# Fitting a helical minibinder to an Lcl C-terminal domain

How do you cover a protein surface that is part oily and part polar? The site on our target, an Lcl C-terminal domain-containing protein from Nitrospinota, mixes aromatic and aliphatic side chains with charges and hydroxyls, spread over strands and loops. Any polar group a binder covers gives up water and needs a new partner.

Target sequence: MEADLLWSKNDSRQELAKWLNWDEAKAYAKACNEQKYLGYSDWRLPAKSELRNLFKNSDAYRELFLNEPKKIKQVVSNYKGGGESSFWTCETRFDSYAWKSYFPSGKELCVDPQVSTTGTSIRLVRDL

Starting binder, 63 residues: HPESASERIRRLSRRLRRLRRLARRLDRRARRAGRGGRERLEQRIFILELAIGRVIEELARYQ

The two are predicted to dock like this:
């Protein structure tokens, strides 16, 4: 049985109306914890595997998209094939690159943590 | 003369640094662009991110 998780209802793009680089995503998580976002102070960036599991339950995640379609459409940049959202993870490579995951394809890329304009956000998670 | 592992690591590392510098330069330009100009720059940056990811995967094989 996988550990129980609580995901934030909104991602950082929905909350801030802007995209974040990875360093800014870490700062966002810290700020949310300091302010007790949604009543909690133990928010964190998700692991790659946690996002994969979230995406496998696509009907639940699709329901989120349907409930907020204008926000999703506004923040998704179509680089090829349309409609993908991307999300930062807590995982790094060589201490200098950060992993992000794409929905719905499941693509995972390790990229420069300081590039901010490619349409990436973060959906916070906490352990239950 | 075939490339040694050390030579390949150095070549890939140089390529990675170059790709990273270009992506950051285009990112700065995208922050200043109007919405239409930004979209084209963002597409170019995404292609660079794909290239960066491939080089990182290649380098990781030497770890």
């Amino acid at each position: 049985m996988e550990a129980d998780l609580l995901w934030s209802k909104n991602d950082s793009r929905q909350e801030l109306a802007k995209w974040l680089n990875w360093d800014e995503a870490k700062a966002y998580a810290k700020a949310c914890n300091e302010q007790k976002y949604l009543g909690y102070s133990d928010w964190r960036l998700p692991a790659k595997s946690e996002l994969r599991n979230l995406f496998k339950n696509s009907d639940a995640y699709r329901e989120l998209f349907l409930n907020e379609p204008k926000k999703i459409k506004q923040v998704v940049s179509n680089y090829k094939g349309g409609g993908e959202s991307s999300f930062w993870t807590c995982e790094t490579r060589f201490d200098s690159y950060a992993w992000k995951s794409y929905f719905p394809s499941g693509k995972e890329l390790c990229v420069d943590p300081q590039v901010s304009t490619t349409g990436t956000s973060i959906r916070l998670v906490r352990d239950l | 003369h075939p490339e040694s592992a050390s030579e390949r690591i150095r070549r890939l590392s140089r390529r990675l640094r170059r790709l990273r510098r270009l992506a950051r330069r285009l990112d700065r330009r995208a922050r200043r662009a109007g919405r239409g100009g930004r979209e084209r720059l963002e597409q170019r940056i995404f292609i660079l991110e794909l290239a960066i990811g491939r080089v990182i995967e290649e380098l990781a094989r030497y770890q």

All structures and binding effects here are computed predictions, not measurements. Helix 1 of the binder faces the target's Y97 and the loop from D112 to T117, while helix 2 lies across the neighboring strands and reaches F94. Each step edits the best design so far, called the parent, and is compared with it.

## Step 1: D27I, E49L, I56V

If D27I, E49L and I56V are introduced, binding is predicted to weaken sharply. In the parent, D27 on helix 1 hydrogen-bonds to the target's S116 and T117, backbone included. On helix 2, E49 forms a salt bridge with target K100, and I56 sits against the target's F94 and Y97. Losing both carboxylates plausibly strands their polar partners, but the variant has no reliable docked model to inspect.

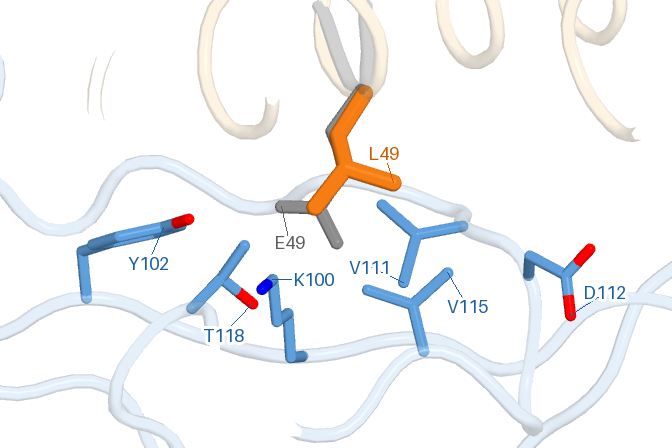
E49L overlaid on the parent's pose near target K100, V111 and T118, with the old side chain gray, the new one orange and target residues blue. Here and below, any dashes link polar atoms that lie close in one sampled model; the text counts only contacts that most of the models share.

## Step 2: A23Y, D27L, I56Y

With A23Y, D27L and I56Y, predicted binding falls steeply. A23, on helix 1, only grazes the target's V115, and no convincing complex emerges once it and I56 become tyrosines. The rings may be too bulky, and leucine cannot supply the hydrogen bonds of D27. The effects cannot be separated.

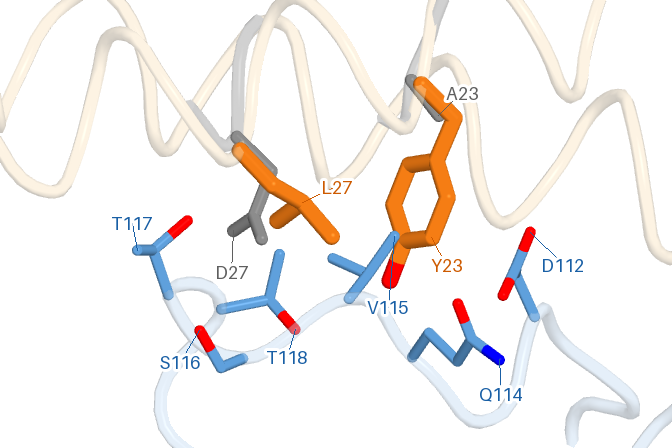
D27L and A23Y overlaid on the parent's pose beside target V115, S116 and T117.

## Step 3: F46I, G53S

F46I and G53S leave the binder's modelled hold on the target tighter. Both sit on helix 2. Position 46 trades the target's Y79 and Y102 for T118. Where glycine hardly reached target C110, serine nestles against L109 and C110 and hydrogen-bonds to the C110 backbone. A small hydroxyl suits an exposed strand backbone, though either edit could be responsible. This design becomes the parent.

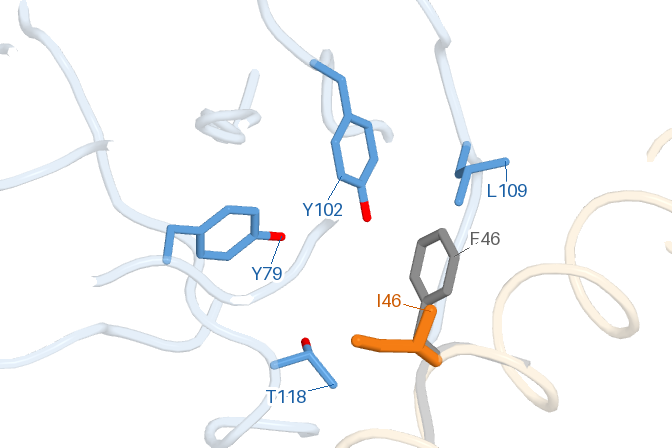
F46I among target Y79, Y102, L109 and T118.

## Step 4: E42M, I52L, L59A

The E42M, I52L, L59A variant is predicted to bind about as well as the parent. Along helix 2, position 42 shifts from target T117 to T118, leucine at 52 keeps Y97 and adds V111, and alanine at 59 still touches F94. These positions appear to have some latitude, but the parent stays.

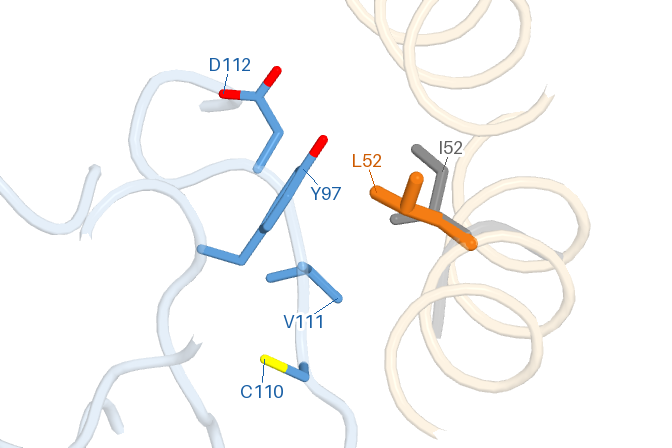
I52L beside target Y97, C110, V111 and D112.

## Step 5: D27E, E42Y, I56V

For D27E with E42Y and I56V, predicted affinity is lower than the parent's. Glutamate keeps the charge at 27 and a hydrogen bond to target S116, but loses the bonds to the loop's backbone and to T117. Y42 moves to target T118, while V56 keeps isoleucine's partners. One extra methylene may put the carboxylate out of register with the loop.

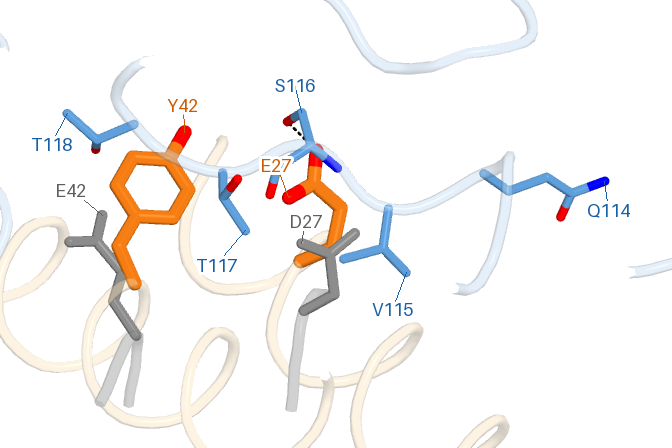
D27E and E42Y along the target loop from Q114 to T118.

## Step 6: D27V, E49L

Once D27V and E49L are made, the predicted interaction is badly undermined, with no trustworthy pose. Neither new side chain can hydrogen-bond to the target's S116 and T117 or pair with K100. This echoes step 1 with position 56 untouched, so replacing the two acids is enough for a large loss.

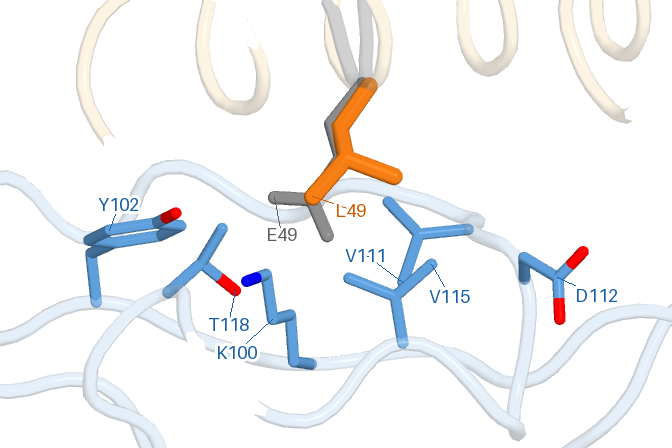
E49L overlaid on the parent's pose near target K100, Y102, V111 and T118.

## Step 7: R20Q, I52Q

If R20Q and I52Q are introduced, binding is expected to stay about the same. On helix 1, R20 gives up its salt bridge with target D112 and its bond to the S96 backbone, but glutamine hydrogen-bonds to Y97 and D112. Q52 exchanges contact with target Y97 for a bond to the D112 backbone. The new polar contacts may offset the losses, and the parent is kept.

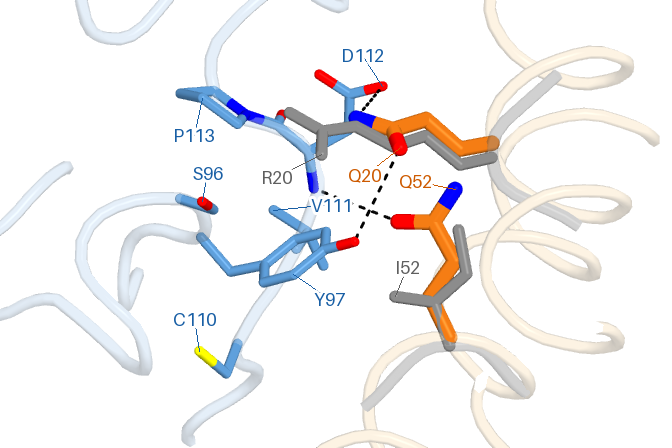
R20Q and I52Q around target S96, Y97 and D112.

## Step 8: R38A, I56V

With R38A and I56V, predicted binding stays put, and so does the parent. R38, on helix 2, only brushes the target's T117, so alanine has little to lose. V56 still meets target R93, F94, Y97 and C110. Valine seems adequate here, which points to the other edits in steps 1 and 5.

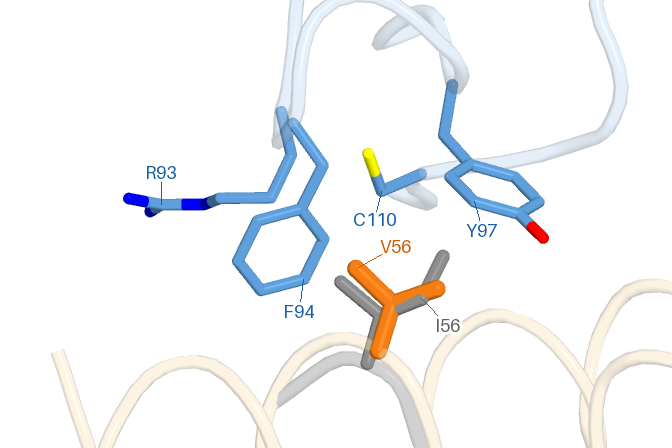
I56V against target R93, F94, Y97 and C110.

## Step 9: L16V, E39K, S53V

L16V, E39K and S53V leave the modelled hold looser. V16, on helix 1, still touches the target's Y97, and position 39 on helix 2 has no lasting contact either way. V53 keeps target L109 but loses C110 and its backbone hydrogen bond, while binder residues 45 and 46 slip off T118. The missing hydroxyl is the likeliest cause.

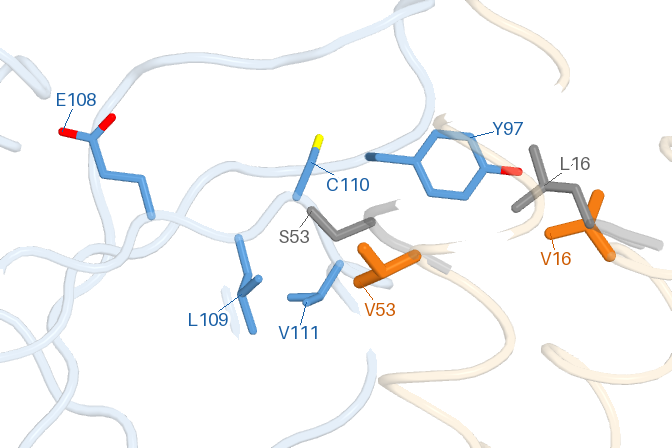
S53V and L16V with target Y97, L109 and C110.

## Step 10: A23I, I46F, I52F

The A23I, I46F, I52F variant is predicted to be a stronger binder than the parent. I23 rests on the target's V115, which alanine scarcely reached. The restored F46 leaves T118 for target Y102 and K107, and F52 extends from Y97 to V111 and D112. Larger hydrophobic side chains probably fill spare space, outweighing the contacts binder R20 loses with S96, Y97 and D112. All three edits pass into the new parent.

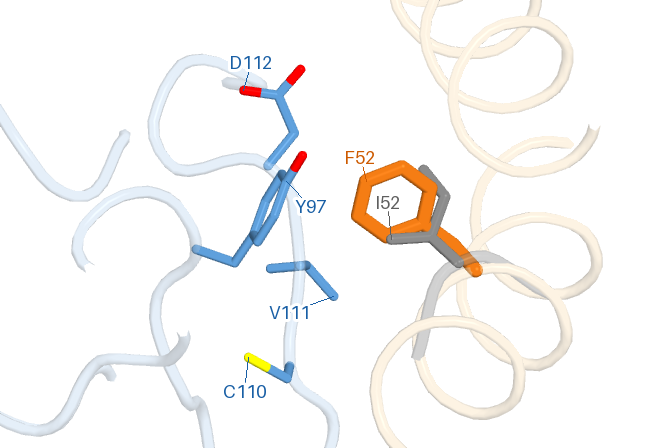
I52F against target Y97, C110, V111 and D112.

## Step 11: R20N, L59F, Q63W

For R20N with L59F and Q63W, computed affinity is lower. N20 gains a hydrogen bond to target D112. F59 and the terminal W63 both touch the target's F94, as their predecessors did, but binder I56 loses it. The rings may crowd that spot, although the contacts give no clear explanation.

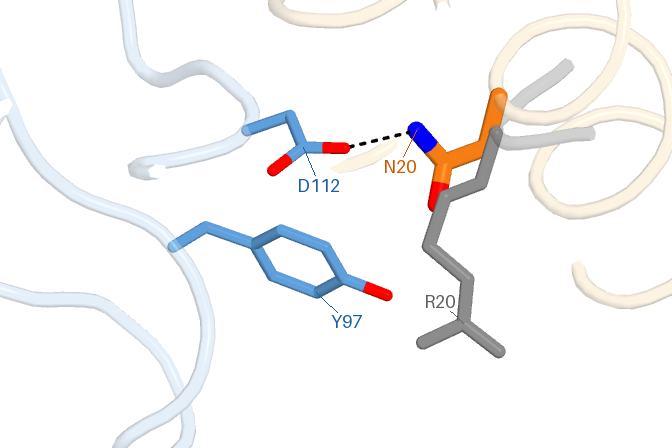
R20N beside target Y97 and D112.

## Step 12: E49P, A60F

Once E49P and A60F are made, the modelled interaction is severely undermined. F60, late in helix 2, adds target F94 to alanine's contact with R93. P49, however, loses the salt bridge to K100 and only skims L109 and V111. Proline also lacks the backbone NH a helix needs, making it the more likely culprit.

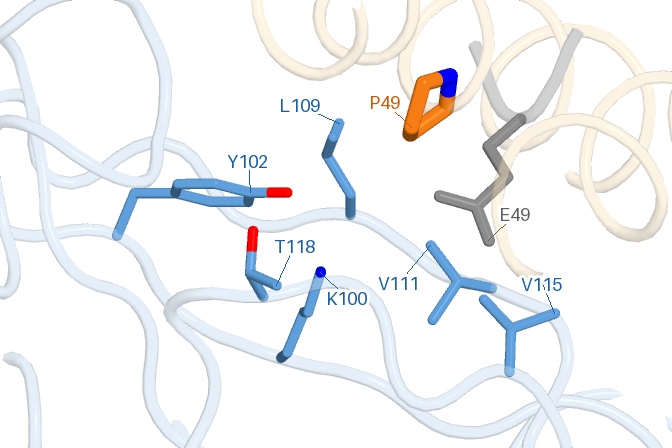
E49P near target K100, L109 and V111.

## Step 13: D27L, R31Y

If D27L and R31Y are introduced, binding is predicted to weaken greatly. L27 touches the target's T117 but makes none of aspartate's hydrogen bonds, and Y31 loses arginine's contact with T117. Earlier on helix 1, I23 lets go of target V115, and R24 of D112 and Q114. This suggests that D27 helps pin the helix to the loop, though R31Y may contribute.

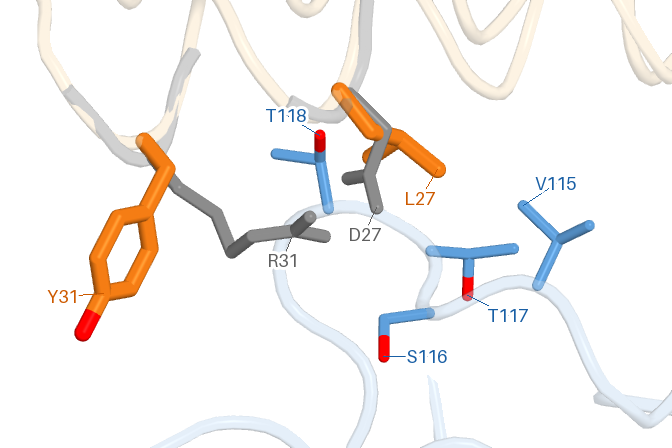
D27L and R31Y near target V115, S116 and T117, with the parent overlaid on the new pose.

## Step 14: A30E, R38E, S53P

With A30E, R38E and S53P, predicted binding plunges, and no dependable pose remains. Proline removes the hydroxyl that bonds to the target's C110 backbone and may kink helix 2. A30E also puts a longer, charged group where a methyl on helix 1 met target T117, and R38E reverses a nearby charge. Any of these could matter.

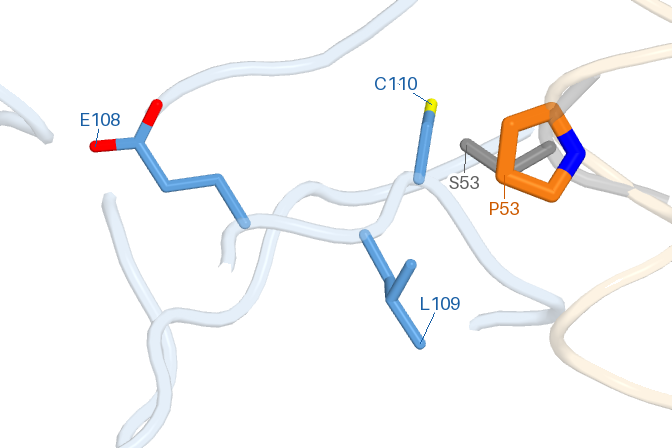
S53P beside target E108, L109 and C110.

## Step 15: F52D, Q63N

F52D and Q63N leave the predicted hold looser. Aspartate makes only glancing contact where the ring covered the target's Y97, V111 and D112, and it brings a negative charge toward D112. The shorter N63 loses target F94. Binder R20 recovers its old contacts, evidently without making up the difference.

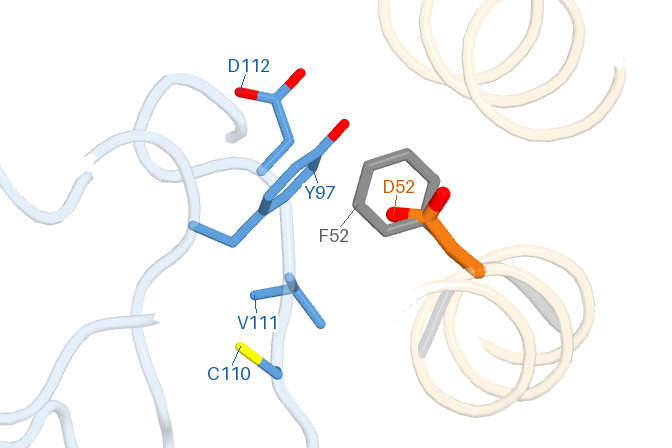
F52D among target Y97, C110, V111 and D112.

## Step 16: E49R, S53T, E57Q

The E49R, S53T, E57Q variant is expected to be a much weaker binder than the parent. T53 keeps the bond to the target's C110 backbone, and both it and Q57, a turn along helix 2, touch W99. R49 places a positive charge beside target K100 and hydrogen-bonds to T117, while binder D27 loses its bond to that residue's backbone. Turning attraction into repulsion is the most plausible cause.

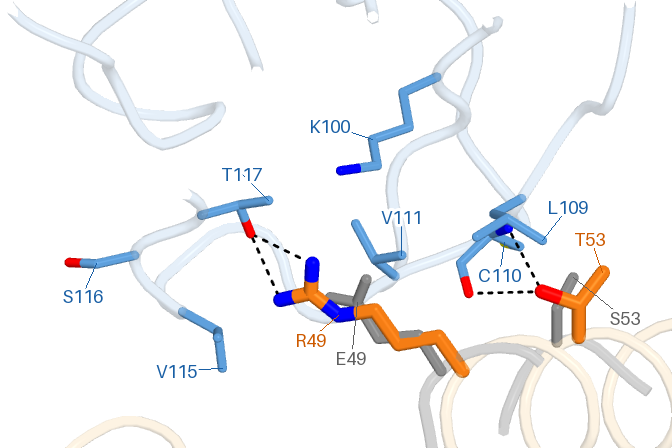
E49R and S53T with target K100, L109, C110 and T117.

## Step 17: R24K, R38G, F52V

For R24K with R38G and F52V, predicted affinity is lower. K24, on helix 1, keeps arginine's charge but loses the salt bridge to target D112 and the contact with Q114. V52 no longer reaches target Y97, and G38 gives up only a marginal contact, though glycine can loosen a helix. Binder R20 again returns to D112, but the shorter side chains at 24 and 52 probably cost more.

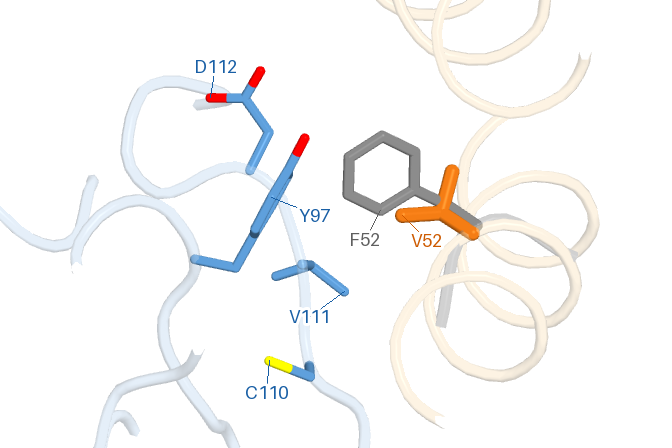
F52V near target Y97, C110, V111 and D112.

## What this target wants

The best design comes from step 10 and is predicted to bind far better than the start, with a confidently modelled interface. Since position 46 returns to phenylalanine, its net edits are A23I, I52F and G53S.

Final binder: HPESASERIRRLSRRLRRLRRLIRRLDRRARRAGRGGRERLEQRIFILELAFSRVIEELARYQ

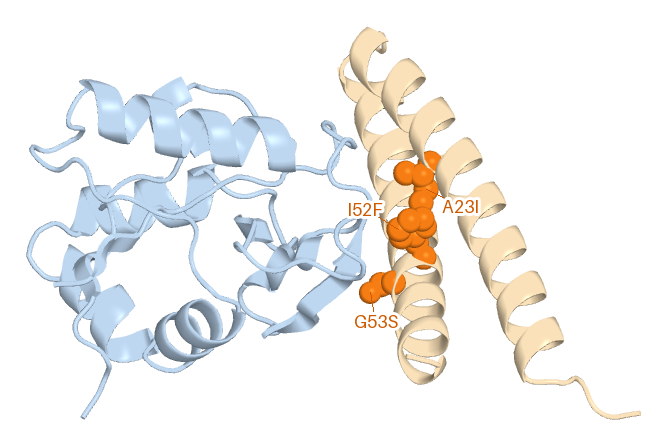
The final complex, with the target pale blue, the binder pale orange and side chains that differ from the start as orange spheres.

The predictions favor a binder with well-placed polar anchors: aspartate at 27 for the target's S116–T117 loop, glutamate at 49 for K100, and a small hydroxyl at 53 for the C110 backbone. Arginine at 24, paired with target D112, also looks worth keeping.

Around these anchors they favor fitted hydrophobic side chains: isoleucine at 23 on target V115, phenylalanine at 52 over Y97 and V111, and isoleucine or valine at 56 against F94 and Y97. Binder positions 20, 38, 42 and 59 each accept some change. Most edits come in groups, so these individual roles remain inferences.

The predictions argue against hydrophobic replacements for either anchoring acid, a longer acid at 27, a positive charge facing target K100, a small or acidic residue in place of F52, and proline within helix 2.